# Designing a minibinder against an NADPH-dependent FMN reductase

Target, an NADPH-dependent FMN reductase from Sporolactobacillus: MNKVVILSGSPAPGSRTEKVLQFMGDKLQEHGVSVKIISVREVSPETLFHADFQAREIHRIADFLAGADGCIVASPVYNVSLTGVLKALLDVLPRDIFSGMPVLPMMTGGTEKHFMALDYALKPVLAFMKGDILRGIYVMDKQISRTGNPPIKDEETLRRMDGQLAELLGRMKLKESTLCGDAEVKG

Starting minibinder, 65 residues: SVKLTEEEKELLRLYMSSYGIDLDEDEDEDDEEMQELYRQFKQYIRMMEDQGMNYEDMREYFAAQ

Predicted complex (target, then binder):
């Protein structure tokens, strides 16, 4: 079964970002994908603040990521960038942690005028960390209901999200097909 | 106050449209959020120019997104 890890960069519990990520996870599960959501809120503040590369909780997160076939990395926009807490987590992970996997970036924001945070702030970090970076998704806070089901009703936003999730799945399947081809040649 | 040339404004419109975003014609260019967008966008396209991209290269890049 294919596995996707979702990294949530929101420091706030019950955030709009987390509602969107749960919704995206549910869509992936409908396609038979195993989904694990890891929030920055699950990591000790001392570990992040002191950049404790050796912390057992960091090794556990790195193990989940290393076992994933694809990843979603998401953050609300803070100061036209990713959250500081997400950056702190990324800073203590192996710098090639995303090597060989497709990575879908997602950001939520209060104004459409901050959409560039996706390309300018989040994607460069993920690309440096060796990810195969997808286009990504920007979702406006006003388009997200924290209590609604589904949490997003805007058709254009849903269509773009579905397209990006399909692209993620497609890149994961191409990786799987390549491995099968290699096995056949050896056999 | 940061200003964009007409070519830069076209590039920005294409870029935003690639994410499904269309700015209102009534947007105040001196608004603080607009000024932040303009500064970041101008820096972004300068990086592309430093890598050798001309206007048509950037237009094709944003249109293909």
């Amino acid at each position: 079964m294919n596995k996707v890890v979702i990294l949530s960069g929101s420091p706030a519990p019950g955030s709009r970002t987390e509602k969107v990520l749960q919704f995206m996870g549910d869509k992936l599960q409908e396609h038979g994908v195993s989904v694990k959501i890891i929030s920055v809120r699950e990591v000790s503040p001392e570990t992040l603040f002191h950049a404790d590369f050796q912390a057992r909780e960091i090794h556990r997160i790195a193990d989940f990521l290393a076992g994933a076939d694809g990843c979603i990395v998401a953050s609300p926009v803070y100061n036209v960038s990713l959250t500081g807490v997400l950056k702190a987590l990324l800073d203590v992970l192996p710098r090639d942690i995303f090597s060989g996997m497709p990575v879908l970036p997602m950001m939520t924001g209060g104004t459409e005028k901050h959409f560039m945070a996706l390309d300018y702030a989040l994607k460069p970090v993920l690309a440096f960390m060796k990810g195969d970076i997808l286009r990504g998704i920007y979702v406006m806070d006003k388009q997200i209901s924290r209590t609604g089901n589904p949490p997003i009703k805007d058709e254009e936003t849903l269509r773009r999200m579905d397209g990006q999730l399909a692209e993620l799945l497609g890149r994961m399947k191409l990786k799987e097909s390549t491995l099968c081809g290699d096995a056949e040649v050896k056999g | 106050s940061v200003k964009l040339t007409e070519e830069e404004k076209e590039l920005l419109r294409l870029y935003m449209s690639s994410y499904g975003i269309d700015l209102d014609e009534d947007e105040d260019e001196d608004d603080e959020e607009m000024q932040e967008l303009y500064r970041q966008f101008k820096q972004y396209i300068r990086m592309m120019e430093d890598q050798g991209m001309n206007y048509e290269d950037m237009r094709e890049y944003f249109a293909a997104q």

The site is a helical stretch of the target carrying F115, M116, D119 and K123, together with nearby residues that include T111, E112, K113, R135, Y138 and R160. The binder meets it with two helices, the loop between them and its C-terminus. All structures and outcomes here are computed, with each mutation's effect inferred from a predicted interface rather than measured.

Each round mutates the parent sequence, meaning the best design so far. Residues numbered up to 65 are the binder's, and those with higher numbers are the target's.

## Helix 1 and the loop beside target F115

In round 1, the M16V+E27M substitutions reduce predicted affinity for the target. In the parent, M16 of helix 1 rests on target F115, while E27 in the loop forms a salt bridge with K113 and lies near the like-charged E112. Valine has less reach than methionine, and methionine cannot replace a charge, so either mutation could be responsible. The variant yields no reliable bound model, and the parent stays.

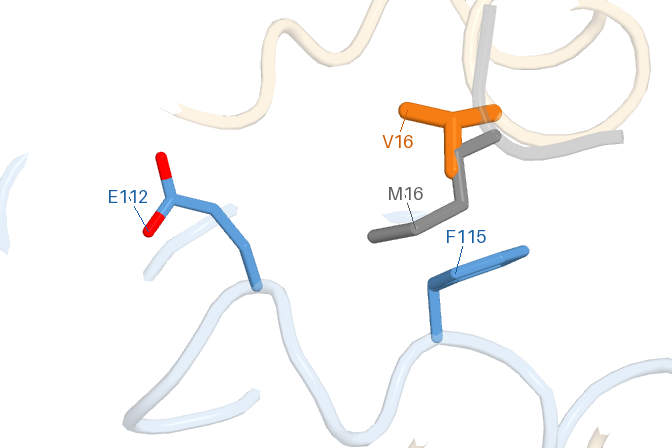
M16V beside target E112 and F115, with the old side chain gray, the new one orange and target residues blue. In every panel, a dashed line is a polar contact in that particular model; some don't hold up in repeat predictions, and the text doesn't count them.

For the M16H+E33H variant of round 2, the predicted strength of binding shrinks sharply. Besides replacing M16, it removes E33 of helix 2, which hydrogen-bonds to target T111 and lies against K113. Again the model cannot place the binder with confidence, and the variant is dropped. Both rounds suggest that methionine suits position 16, although neither tests it alone.

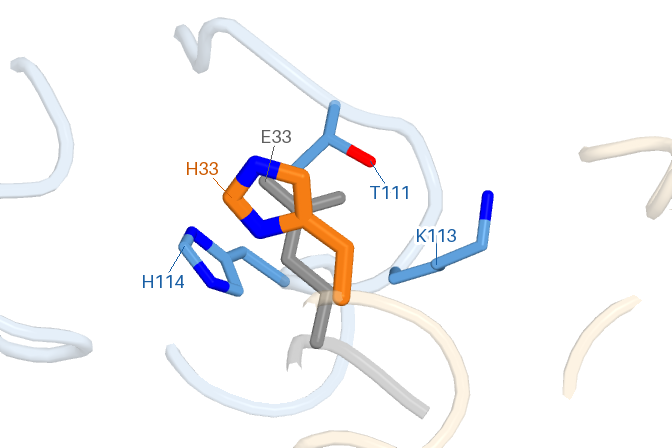
E33H with target T111, K113 and H114.

Round 3 examines I21L, and predicted binding is greatly enhanced. The loop's isoleucine packs against target E112, F115 and Y138. Leucine keeps these partners and also reaches M140, while binder M16 gains contact with E112. The two side chains are isomers, so shape is the likely explanation: branching one carbon farther from the backbone seems to fit this largely hydrophobic patch better. I21L enters the parent sequence.

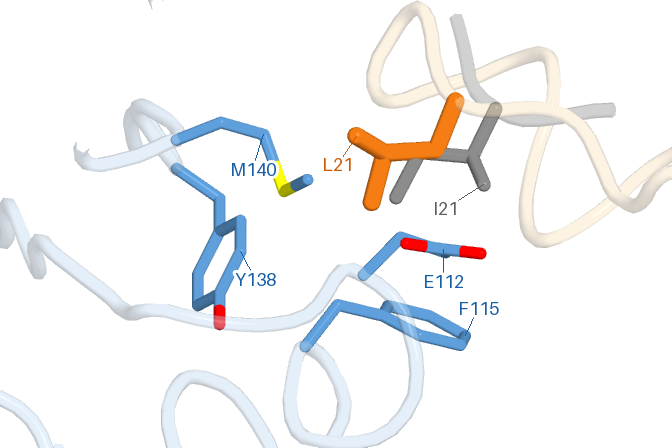
I21L among target E112, F115, Y138 and M140.

## Helix 2 and the C-terminus

In round 4, the computed affinity of E36Q+F41M improves over the parent. E36 has no lasting contact, whereas Q36 lies against target V80 and hydrogen-bonds to the backbone of K113. An amide can donate a hydrogen bond, which a charged carboxylate cannot. Position 41 only grazes M116 with either side chain. The new contacts point toward Q36, but the effects are not separated, and both mutations are kept.

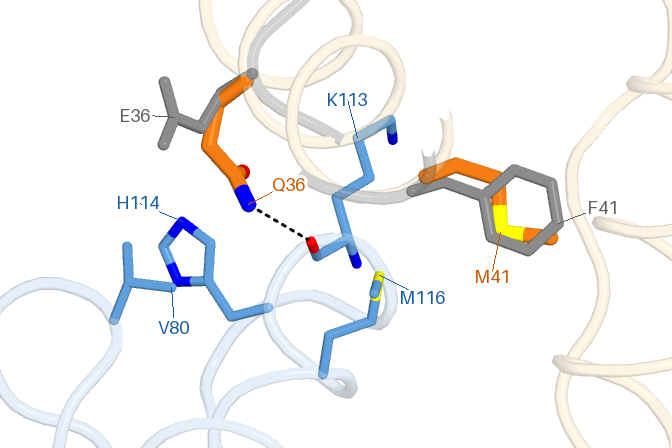
E36Q+F41M with target V80, K113, H114 and M116.

Round 5 tests E33P+Q65R, and the prediction is a large loss. P33 keeps contact with target K113 but not T111, and binder L23 leaves E112 and K113. At the C-terminus, Q65 packs on and hydrogen-bonds to R135. Arginine gains a salt bridge to D119 and a backbone hydrogen bond to R135, but brings positive charge close to K123 and R135. Repulsion may outweigh the new bridge, or proline may disturb helix 2. The pair is discarded.

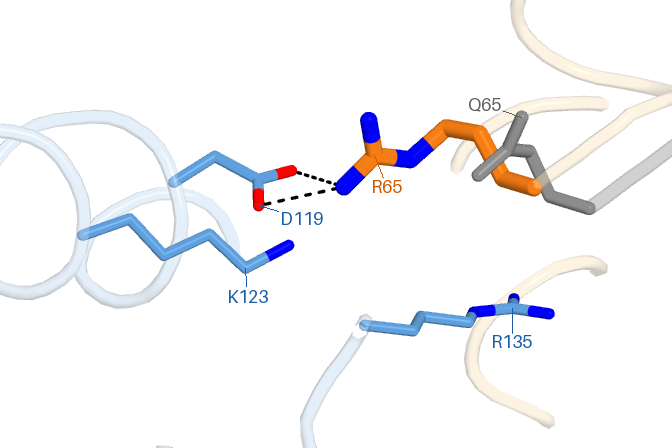
Q65R near target D119, K123 and R135.

The predicted consequence of Q43D+Y44L in round 6 is preserved binding. Position 43 loses only a marginal contact with target Y120. L44 covers M116 and Y120 as the tyrosine does, though a backbone hydrogen bond to Y120 disappears. An aromatic ring thus appears unnecessary here. With no gain, the parent is unchanged.

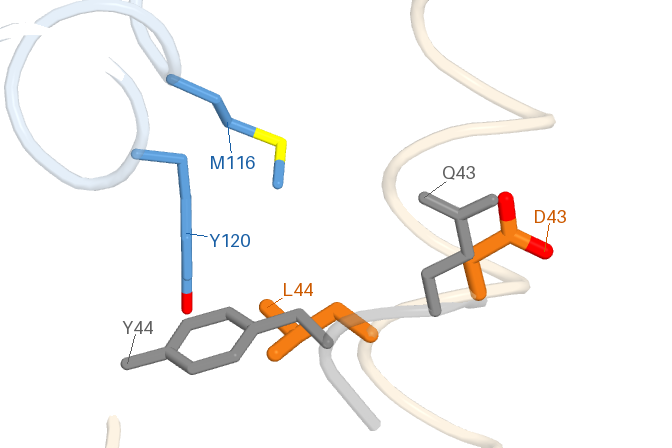
Q43D+Y44L beside target M116 and Y120.

In round 7, the Y38Q substitution is neutral with respect to predicted affinity. Neither side chain at this helix 2 position holds a contact with the target, which probably explains the tolerance. Y38 is retained.

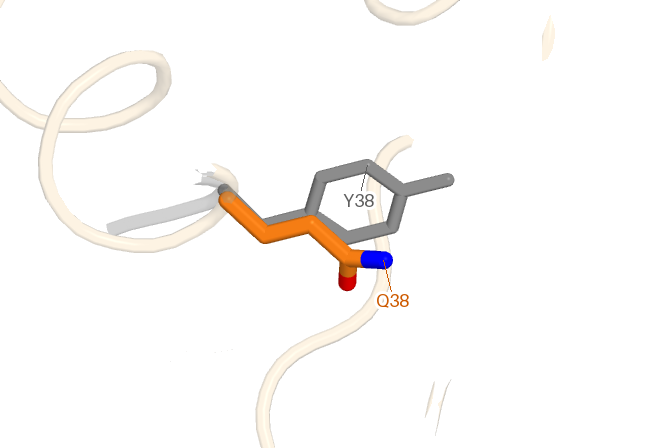
Y38Q, with no target residue near enough to draw.

## The loop and its flanking helices

For L21F+E33D in round 8, the modelled strength of binding falls. F21 touches the same target residues as leucine, and D33 trades contact with T111 for a hydrogen bond to H114. Elsewhere, binder M16 loses E112, and L23 loses both E112 and K113. The bulkier ring may displace its neighbors, but D33 could also contribute. Neither mutation is kept.

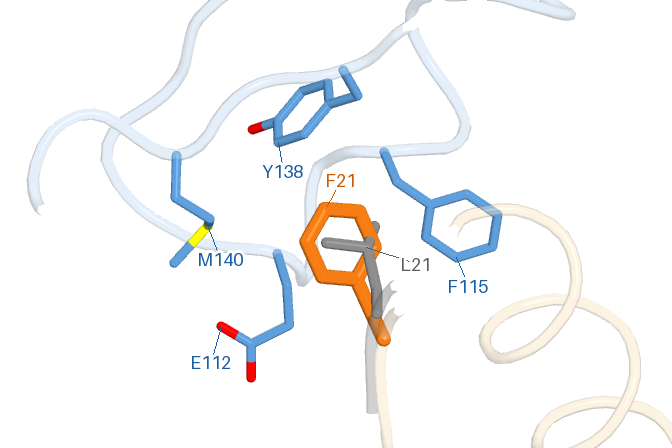
L21F among target E112, F115, Y138 and M140.

Round 9 examines S17A in helix 1, and predicted binding is essentially unaffected. This position hydrogen-bonds to target R160 through its backbone, which alanine does equally well. The serine hydroxyl seems dispensable, but the parent stands.

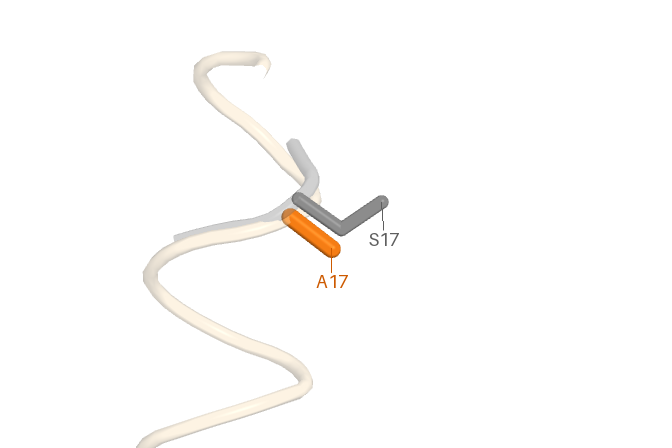
S17A, with no target residue within drawing range.

In silico, the affinity of D22E+M41E in round 10 declines relative to the parent. Both positions remain peripheral, with 22 brushing target E112 and 41 brushing M116. However, binder S17 loses its bond to R160, and L23 leaves E112 and K113. A charge at position 41, previously hydrophobic, might unsettle the binder, but the direct contacts do not explain the result. The variant is set aside.

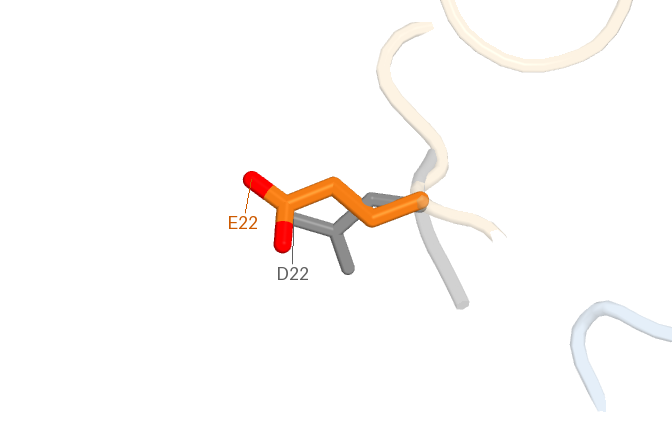
D22E, with no target residue close enough to show.

Round 11 tests E33G, and the predicted verdict is neutral. Glycine gives up target T111 and scarcely reaches K113, and binder L23 again loses its packing. Neither the glutamate nor that packing appears essential, so their loss alone is unlikely to explain the earlier declines. The parent keeps E33.

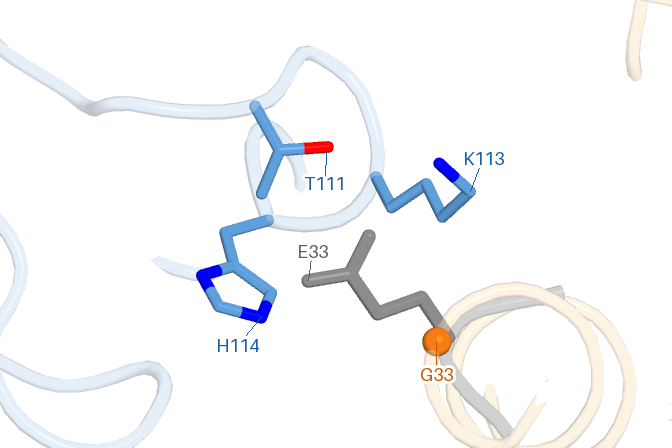
E33G beside target T111, K113 and H114.

The computed consequence of L23D in round 12 is weakened binding. Leucine lies against target E112 and K113, whereas aspartate makes no stable contact. Since round 11 loses the same packing harmlessly, the cost more plausibly comes from adding negative charge near E112 or reshaping an already acidic loop. L23 stays.

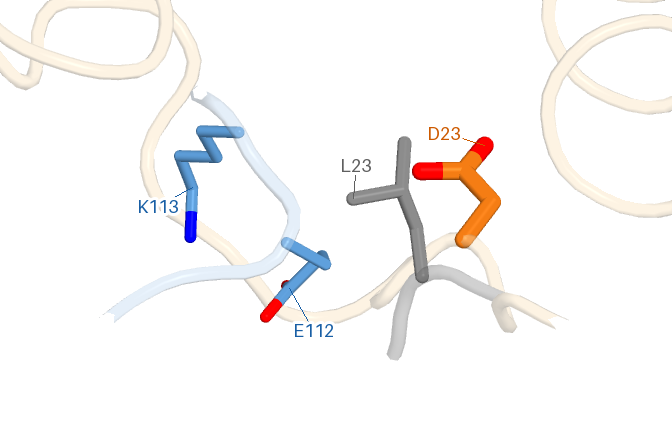
L23D with target E112 and K113.

In round 13, the S17W+E32P substitutions enhance predicted affinity. W17 keeps the backbone bond to target R160, and position 32 has no persistent contact before or after. Binder Q36 even loses its hydrogen bond to K113, so the contacts do not account for the gain. Proline may steady the beginning of helix 2, but neither mutation is tested alone. Both join the parent sequence.

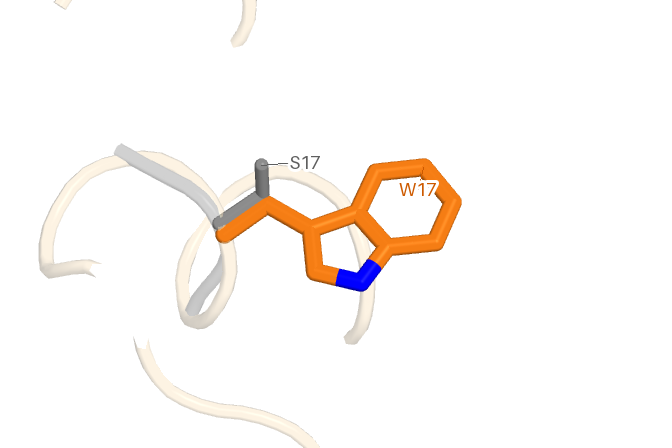
S17W, with no target residue near enough to appear.

## The helix faces over target F115 and D119

For E33N+L37Q in round 14, the predicted strength of binding drops. N33 adds packing and a hydrogen bond with target H114, but Q37 loses the leucine's contact with F115 and retains only K113. The loop also rearranges, with binder L23 leaving the target and D24 pairing with K113 close to E112. Because position 33 tolerates glycine, the loss of hydrophobic cover on F115 is the likelier cause, though unproven. The parent remains.

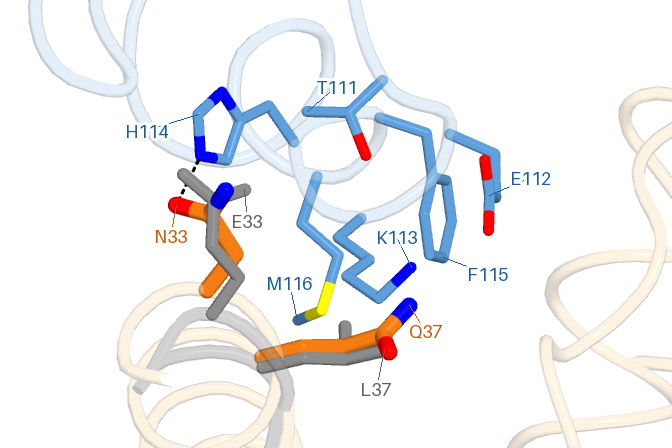
E33N+L37Q along target residues T111 to M116.

Round 15 examines L12M+L37P, and modelled binding is greatly diminished. L12 of helix 1 packs on target F115, while methionine only skims F115 and M116. P37, like Q37, loses F115, and proline within a helix also removes a backbone hydrogen bond. Binder L23 and E33 lose their contacts, although Q40 gains Y120. Poorer packing around F115 and a distorted helix could both contribute, and the pair is dropped.

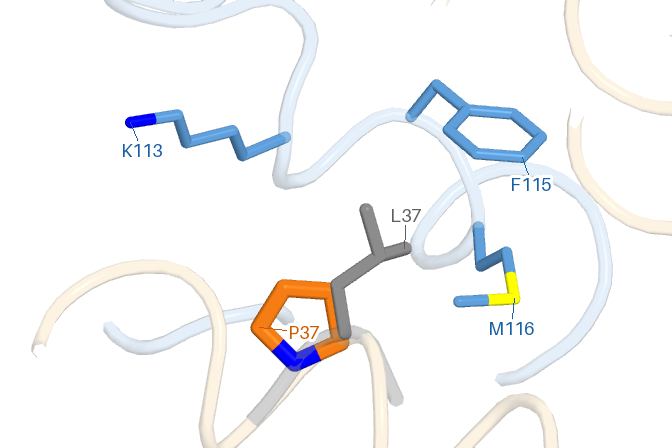
L37P with target K113, F115 and M116.

In round 16, the computed affinity of Y19D falls far below that of the parent. The helix 1 tyrosine packs against target F115, L118, D119 and R135, and hydrogen-bonds to D119, K123 and R135. Aspartate offers a salt bridge to R135 and a backbone bond to R160 instead, while binder W17 and S18 lose their bonds to R160. A short acid evidently cannot replace a ring that both covers nonpolar surface and reaches polar partners. Y19 is retained.

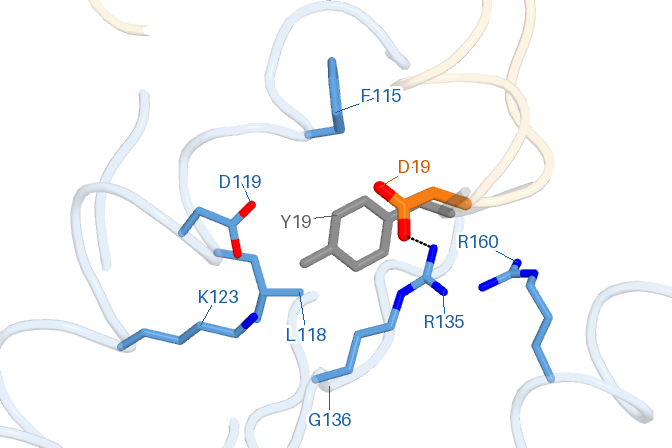
Y19D with target F115, L118, D119, K123, R135 and R160.

## The complete interface

The best design is the round 13 variant, carrying S17W+I21L+E32P+E36Q+F41M. Its interface is modelled with confidence, and it is predicted to bind far better than the starting design.

Final sequence: SVKLTEEEKELLRLYMWSYGLDLDEDEDEDDPEMQQLYRQMKQYIRMMEDQGMNYEDMREYFAAQ

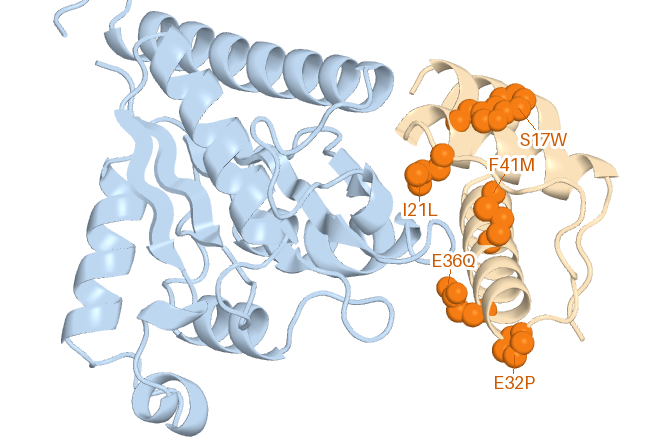
The final complex, with the target pale blue, the binder pale orange and side chains that differ from the start as orange spheres.

The predictions favor a hydrophobic collar around target F115, formed by binder L12, Y15, M16, Y19, L21 and L37. Single mutations give the clearest support to tyrosine at 19, which also bonds to D119, K123 and R135, and to leucine at 21, which extends to Y138 and M140. The case for L12, M16 and L37 rests on paired mutations, as does that for Q36 beside target V80 and for W17, P32 and M41. Positions 17, 33, 38, 43 and 44 tolerate the substitutions that leave predicted binding unchanged, so they offer some freedom.

The predictions disfavor aspartate at 19 or 23 and, less certainly, a bulky ring at 21, a polar residue or proline at 37, and positive charge at 65 beside target K123 and R135. In these models, a new salt bridge or hydrogen bond does not make up for lost packing on F115.